The target is leucyl/phenylalanyl-tRNA--protein transferase (aat) from Deinococcus radiodurans.

Target sequence: MLAHMPAARTFLQHPDPLTREIAEGYAGGSFLMDNGDGLRWYGVPGRALVPLTEDAGLHVARRMRRELKHFRPSVDLAFDEVIAGCRGHLPGSPERDGEWISDELVEIYQHLHTTGLAHSFEVWQGDELAGGVLGLALGGAFIAESKFHRLTNGSKAALIHLAEHLDRQGFALLDAQIQNPHLATLGVYEVTDKEYRRLLRRALALDVEL

Starting antibody Fv, with heavy (HC) and light (LC) chains each numbered sequentially: VH: QVQLQESGPGLVKPSQTLSLTCSFSGFSLSTEGVGVGWIRQPSGKGLEWLALIYWEDEKSYNPSLKSRLTISKDTSKNQVSLKITSVTAADTAVYFCARDLDSQLRGWPEFDYWGQGTLVTVSS VL: DIQMTQSTSSLSASVGDRVTITCRASQGISNYLSWYQQKPGKAVKLLIYDASKLQSGVPSRFSGSGSGTDYTLTISSLQQEDFATYFCQQYYIWPYTFGQGTKLEIK

Folding the sequences together gives this model.
């Protein structure tokens, strides 16, 4: 009988060299950006983590909880549209929004989507894509690379729905990499790089699907 | 055109409450990712952030001042207000409001548009 | 918290001079640093972001450089309108923190 391989080991031993290289970088606690001088691996001393449940510290105001009912979640239905949204191709986006997602990085995400490492998480109102999250699923860790909205609260709703979906699927880790003051209002917290790598190793050992 | 303008009392007596208003145009605080914050500059010193309020009414406060600060918004008037209780001479500063945009997970806060500042003196 | 230090509180210079203003972080900040220009009674203006990227509408005589803990703002040929106070800010780790400022004065 062939043994089923955990999802993380599937990518760490993937026959495609690019998929294997990217999976190894993220499994080591790094992440990719292109800040204008090519793709580079980055790390931070305080890694930003999203609690998966309110009991774990996720803050969802009562008003926001009611708003969430208007957003229907999905997985991998609009991958290219989610990337385009994250690059700031929408009216009203800040000028430098998504600058780190170069054309080369888009090609990498598209490739990783075909091999099953990169995913989009969408929220909808009717037939309209209201927002989404671009990320990587590696074992029981989801590394949220970027998010966007087309409708008000679409980006926040996508992140909250994602956290709840990950909890239901048995994930251990939702990683936002870099803290900011708005993420902090959601209960996002920082751990040291050493603690992040410890939590990541545990998450990578889980055999779960997005 | 994005513009912000602070208004305040100019002079406040010690122990009173300082109330400031930021009026803005060219953007809406109902738009996701939009926040407005307060920063102050005491005379001869650097800038110090005070509080941020976001489109969904979530708030972030400087921990060293949190017990004295209240930030609020009136989205229909395009206004953000800050109250600082129990003021002392240490609260004498120029007060600025500024826009914070954060629509990305790996985005940085851009205090990309600031007001001109309003001087508040706590009288001795 | 990451402390940002601008060791020079004021500089005197003449129109046409090349001016360098420095900023030091208490730990590495991976180029997550902005420079601002402040004039009395005027809105604060963002000049440089990500340590070296010029904000739209800012004259090319402004440039930024540095890495790790040490960053600089350079004005290649000082103009009359450049006399102001200049602040750095890090946005690598919340809470974001500012330098004390460097006032650039007419000699």
């Amino acid at each position: 009988m062939l043994a089923h391989m955990p999802a993380a080991r599937t990518f760490l031993q993937h026959p495609d060299p690019l998929t294997r290289e990217i999976a190894e970088g993220y499994a080591g606690g790094s992440f990719l950006m292109d800040n204008g001088d090519g793709l580079r691996w980055y790390g931070v001393p305080g890694r930003a983590l999203v609690p998966l449940t309110e009991d774990a510290g996720l803050h969802v105001a009562r008003r926001m909880r009611r708003e969430l009912k208007h957003f229907r979640p999905s997985v991998d239905l609009a991958f290219d549209e989610v990337i385009a949204g994250c690059r700031g191709h929408l009216p009203g986006s800040p000028e430098r929004d998504g600058e780190w997602i170069s054309d080369e990085l888009v090609e990498i995400y598209q490739h990783l989507h075909t091999t099953g490492l990169a995913h989009s998480f969408e929220v909808w109102q009717g037939d309209e894509l209201a927002g989404g999250v671009l990320g990587l699923a590696l074992g029981g860790a989801f590394i949220a690379e970027s998010k966007f909205h087309r409708l008000t609260n679409g980006s926040k709703a996508a992140l909250i729905h994602l956290a709840e979906h990950l909890d239901r699927q048995g994930f251990a880790l939702l990683d936002a990499q870099i803290q900011n003051p708005h993420l902090a209002t959601l209960g996002v917290y920082e751990v040291t790089d050493k603690e992040y790598r410890r939590l990541l190793r545990r998450a990578l050992a889980l055999d779960v699907e997005l | 055109q994005v513009q912000l303008q602070e208004s305040g009392p100019g002079l406040v007596k010690p122990s009173q409450t300082l109330s400031l208003t930021c009026s803005f145009s060219g953007f809406s605080l109902s738009t996701e990712g939009v926040g407005v914050g307060w920063i102050r500059q005491p005379s001869g010193k650097g800038l110090e952030w005070l509080a941020l309020i976001y489109w969904e009414d979530e708030k972030s406060y400087n921990p060293s001042l949190k017990s004295r600060l209240t930030i609020s918004k009136d989205t229909s008037k395009n206004q953000v207000s800050l109250k600082i209780t129990s003021v002392t001479a240490a609260d004498t500063a120029v007060y600025f409001c500024a826009r914070d945009l954060d629509s990305q997970l790996r985005g940085w806060p851009e205090f990309d548009y600031w007001g001109q500042g309003t001087l508040v003196t706590v009288s001795s | 918290d990451i402390q940002m230090t601008q060791s020079t509180s004021s500089l005197s210079a003449s129109v046409g001079d090349r001016v360098t203003i420095t900023c030091r972080a208490s730990q590495g900040i991976s180029n997550y640093l902005s420079w601002y220009q402040q004039k009395p009674g005027k809105a604060v203006k963002l000049l440089i972001y990500d340590a070296s990227k010029l904000q739209s509408g800012v004259p090319s005589r402004f440039s930024g450089s540095g890495s790790g803990t040490d960053y600089t703002l350079t004005i290649s040929s000082l103009q009359q309108e450049d006399f102001a106070t200049y602040f750095c800010q890090q946005y690598y780790i919340w809470p974001y923190t500012f330098g004390q400022g460097t006032k650039l004065e007419i000699k």

All structures and outcomes described here are predicted computationally, not measured by experiment.

The first candidate combines HC D102M and HC R106V. The aspartate hydrogen-bonds to target N180, while the arginine forms a salt bridge with target E145 and lies against F31, M33, W100 and I178. The calculation strongly disfavors the pair, and the starting design remains the baseline. No reliable binding arrangement emerges. Losing the arginine's network is a plausible cause, but neither substitution is tested alone.

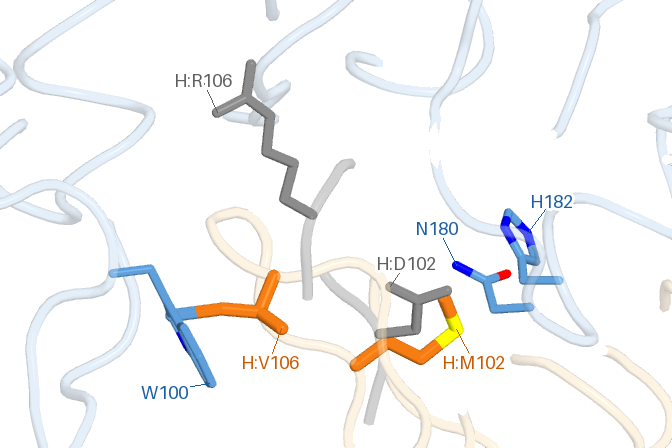
HC R106V and HC D102M near target W100, N180 and H182, with the old binder overlaid on the new pose (old side chains gray, new orange, target residues blue). Here and below, any dashes link polar atoms that lie close in one sampled model; the text goes by what most predictions agree on, which may be fewer bonds.

Next come HC S103W and LC Y96L. The serine hydrogen-bonds to target D97, and the tyrosine rests on target N180 and P181. Together the substitutions are expected to hurt badly and are dropped. The complex cannot be modelled with confidence, so contacts offer no explanation.

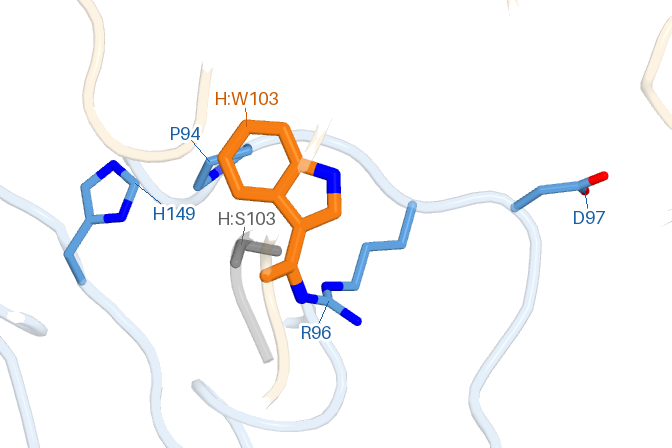
HC S103W with target P94, R96, D97 and H149.

LC S56H changes a CDR-L2 residue that has no stable contact with the target. It is predicted to be harmless but no better, and the baseline stays. The histidine also finds no lasting partner, which probably explains the indifference.

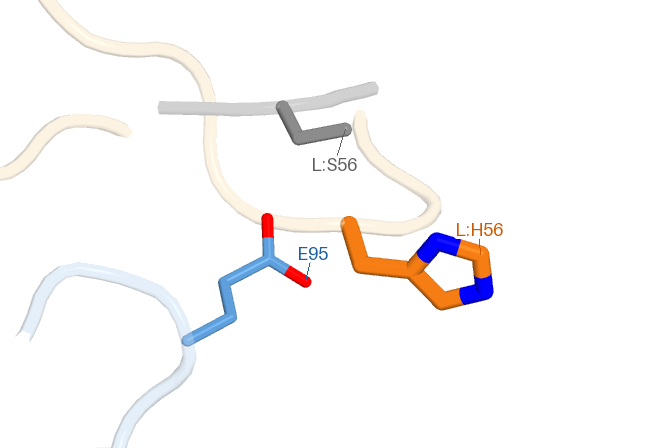
LC S56H with target E95.

HC D102E and HC L105F both enlarge CDR-H3 side chains. The aspartate bonds to target N180, and the leucine lies along the target strand from A144 to K147. This candidate is predicted to boost binding and becomes the baseline. The glutamate forms a salt bridge with target K147 and touches H182. The phenylalanine keeps the strand contacts and adds target L159, A176 and L183. Better filling of a hydrophobic pocket, the acid's longer reach, or both may be responsible.

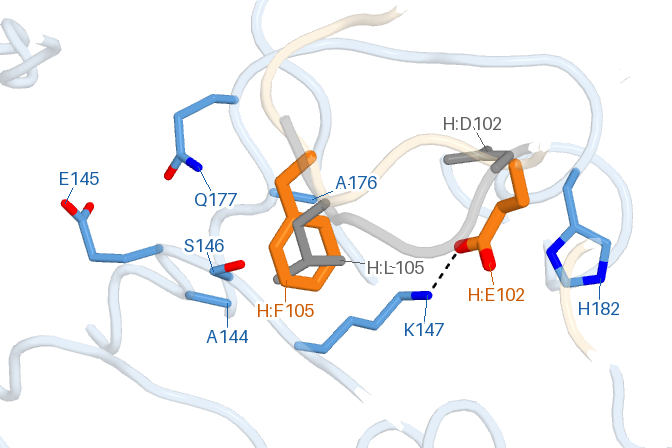
HC L105F and HC D102E with target A144 to K147, A176, Q177 and H182.

In CDR-H1, HC E32H replaces a glutamate that hydrogen-bonds to the target backbone from N153 through K156. The substitution is disfavored by the calculation and is not kept. Histidine bonds to target H149 and N153 but loses the rest of the backbone bonds. A carboxylate probably suits this site because it can accept hydrogen bonds from several backbone amides at once.

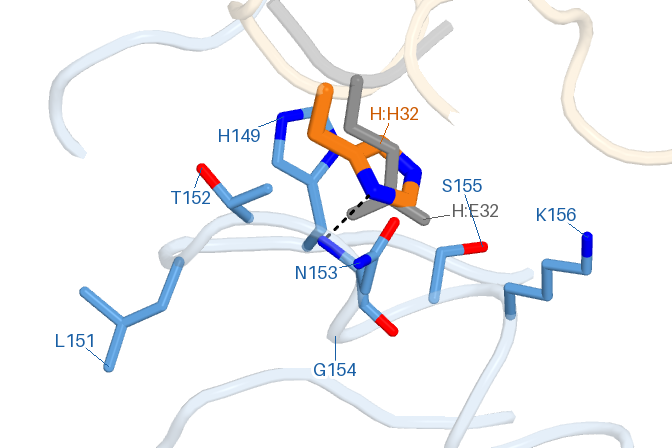
HC E32H with target H149 and L151 to K156.

HC W55M alters a CDR-H2 tryptophan that hydrogen-bonds to target N153 and leans on H182. Predicted binding diminishes sharply, so the tryptophan stays. The model finds no dependable placement for this candidate, perhaps because methionine supplies neither the broad ring nor its NH donor.

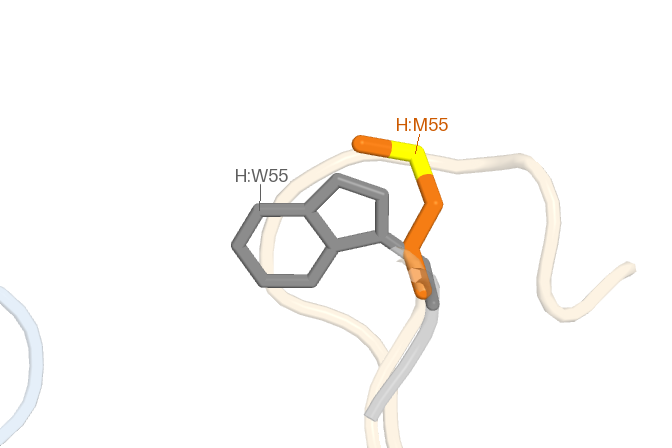
HC W55M, with the old binder overlaid on the new pose and no target residue near enough to draw.

Next door, HC Y54M replaces a tyrosine that sits against target P181 and H182 and bonds to the H182 backbone. The change is predicted to be very harmful, leaving the baseline as it is. The resulting geometry is uncertain, but a flexible thioether seems a poor stand-in for a flat ring bearing a hydroxyl.

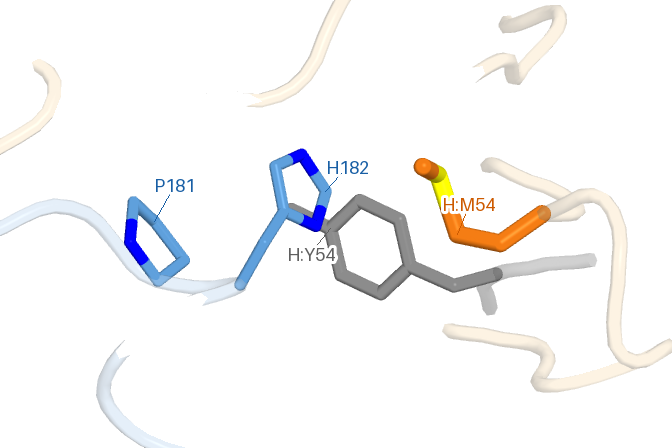
HC Y54M with target P181 and H182.

Another candidate groups HC D57E, LC I93R and LC Y96S. The aspartate has no steady partner, the isoleucine touches target P45, and the tyrosine contacts target Q179 to P181. The calculation shows no real preference, and none is carried forward. HC E57 and LC R93 form salt bridges with target R63 and E190 respectively, while LC S96 loses touch with the target and HC E102 gives up its salt bridge. Gains and losses may cancel.

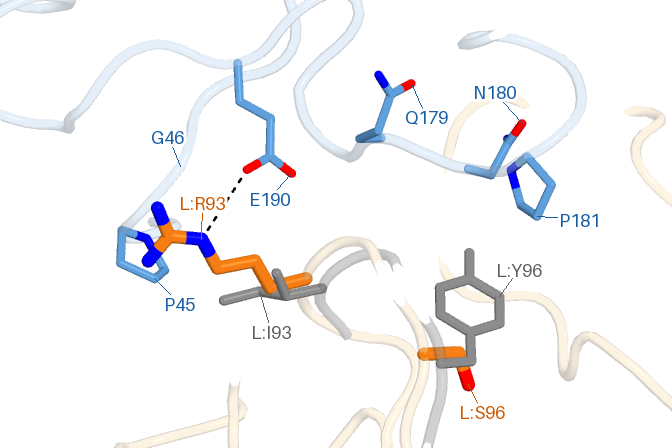
LC I93R and LC Y96S with target P45, G46, Q179 to P181 and E190.

HC S103L, LC I93M and LC W94F follow. In the baseline, the serine bonds to target N180, the isoleucine meets target P45, and the tryptophan rests on target P181. The set is expected neither to help nor to hurt, so the baseline holds. Leucine bonds through its backbone to target K147, methionine only grazes the target, and phenylalanine covers target Q179 and P181. A smaller aromatic ring appears adequate at LC 94, at least in this combination.

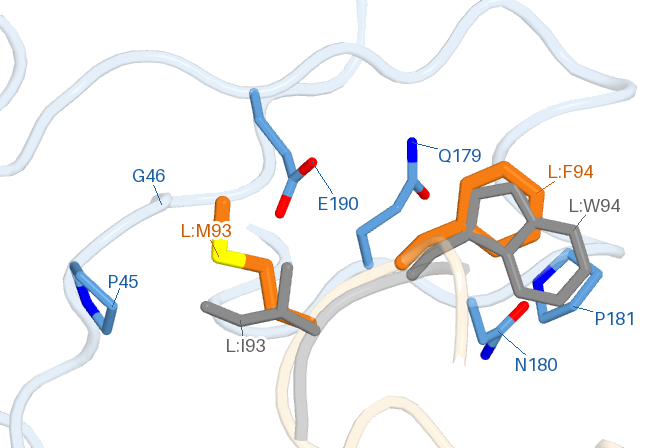
LC W94F and LC I93M with target P45, G46, Q179 to P181 and E190.

Now consider HC L52Y, HC Q104D and LC I93K. The leucine touches target P181, the glutamine bonds to the backbone of target C86 and K147, and the isoleucine lies on target P45. The calculation favors this candidate, and all three enter the baseline. Tyrosine keeps the P181 contact, aspartate hydrogen-bonds to target W100 and S146, and lysine pairs with target E190. The new polar contacts may supply the gain, although the earlier candidate with arginine at LC 93 reaches E190 without a net benefit.

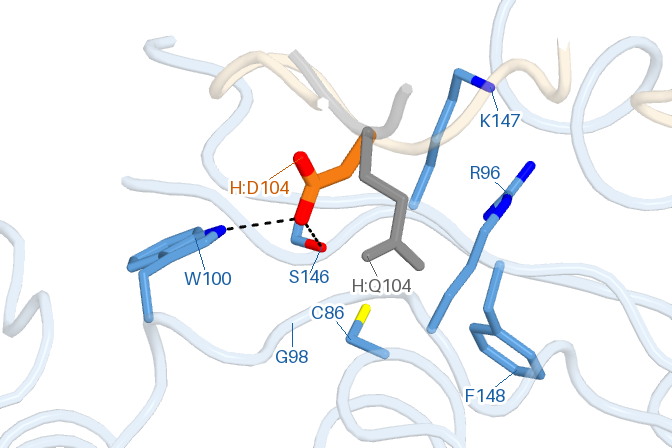
HC Q104D with target C86, R96, G98, W100 and S146 to F148.

HC F105E is paired with LC D50M. The phenylalanine occupies the pocket lined by target L159, A176 and L183, whereas the aspartate sits near the like charge of target E99. Binding is predicted to diminish greatly, and both substitutions are discarded. No trustworthy complex is obtained. The cost of putting a charge in a greasy pocket likely outweighs any relief from repulsion, though the effects are not separated.

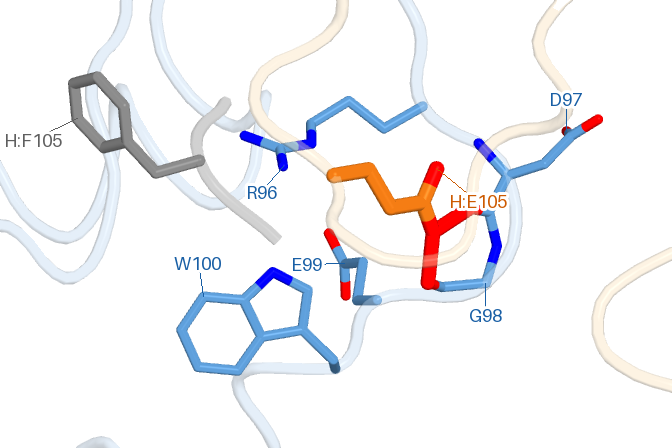
HC F105E with target R96 to W100, the old binder overlaid on the new pose.

HC S103Y comes with LC D50K. The serine now only brushes target R96 and K147, and the aspartate still faces target E99. Predicted to be helpful, the pair joins the baseline. Tyrosine lies against target P94 and bonds through its backbone to K147, while lysine hydrogen-bonds to target N35. HC D104 also gains a salt bridge with target R96. Added packing and the removal of a repulsive charge could each contribute.

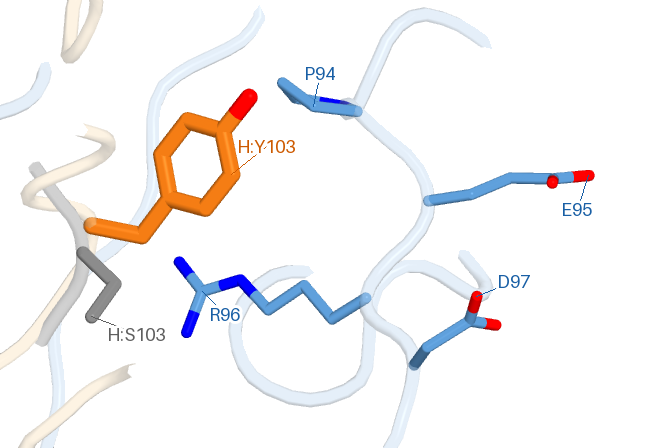
HC S103Y with target P94 to D97.

HC E32S and HC E58V each replace an acid. The first glutamate holds the target backbone from N153 to K156, and the second pairs with target K156, bonds to H59 and touches T185. This combination is expected to hurt severely and is set aside. The binder shifts position, with serine still near target N153 and K156 and valine retaining only T185. HC Y54 and HC W55 lose hydrogen bonds too, suggesting that one or both acids help seat their neighbors.

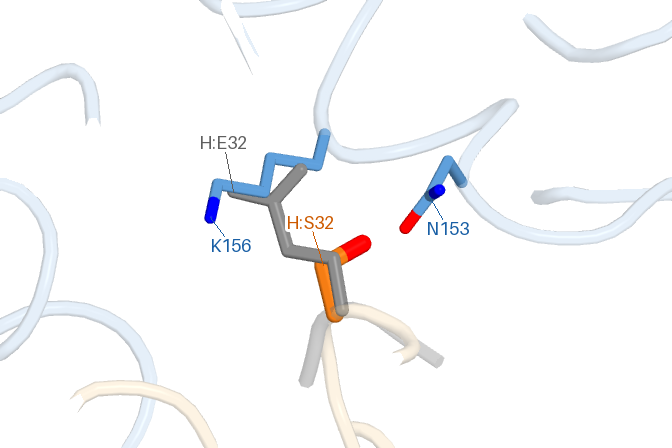
HC E32S with target N153 and K156, the old binder overlaid on the new pose.

HC E32L alone exchanges that same backbone-binding glutamate for a hydrophobic residue. It is heavily disfavored by the calculation, and the baseline stands. Leucine lies against target H149 to T152, but the bonds to the N153 to K156 backbone vanish, as does the salt bridge from HC E56 to target K156. As with histidine, extra packing apparently cannot replace the carboxylate.

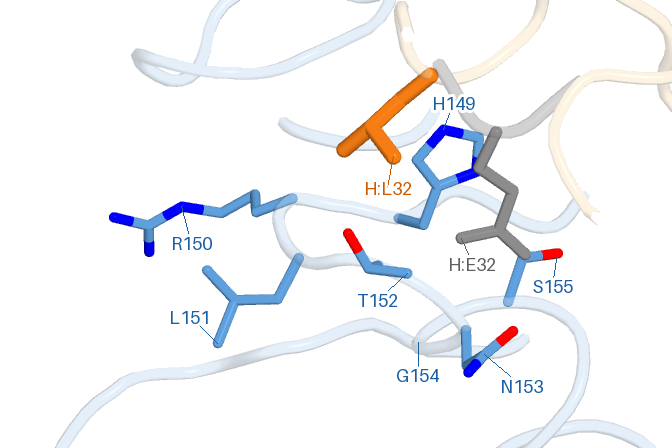
HC E32L with target H149 to S155.

The best design carries HC L52Y, D102E, S103Y, Q104D and L105F with LC D50K and I93K. Its interface is modelled confidently, and it is predicted to bind far better than the start.

Final sequence: VH: QVQLQESGPGLVKPSQTLSLTCSFSGFSLSTEGVGVGWIRQPSGKGLEWLAYIYWEDEKSYNPSLKSRLTISKDTSKNQVSLKITSVTAADTAVYFCARDLEYDFRGWPEFDYWGQGTLVTVSS VL: DIQMTQSTSSLSASVGDRVTITCRASQGISNYLSWYQQKPGKAVKLLIYKASKLQSGVPSRFSGSGSGTDYTLTISSLQQEDFATYFCQQYYKWPYTFGQGTKLEIK

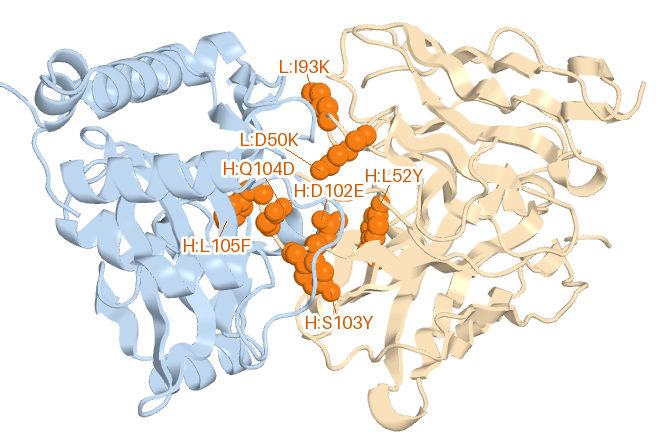
The final complex, with the target pale blue, the binder pale orange and side chains that differ from the start as orange spheres.

The predictions favor a binder with glutamate at HC 32 to hold the target backbone from N153 to K156, and with the hydrogen-bonding aromatics HC Y54 and HC W55 around target H182. Single substitutions support these choices. Evidence from combinations points to a large hydrophobic ring at HC 105, arginine at HC 106 facing target E145, and acids at HC 58, 102 and 104. Tyrosines at HC 52 and 103 and lysines at LC 50 and 93 also belong to favored combinations, while LC 56 appears tolerant. The calculations argue against trading the HC 32 carboxylate for bulk, replacing HC Y54 or HC W55 with methionine and, less directly, shortening HC R106 or placing a charge at HC 105.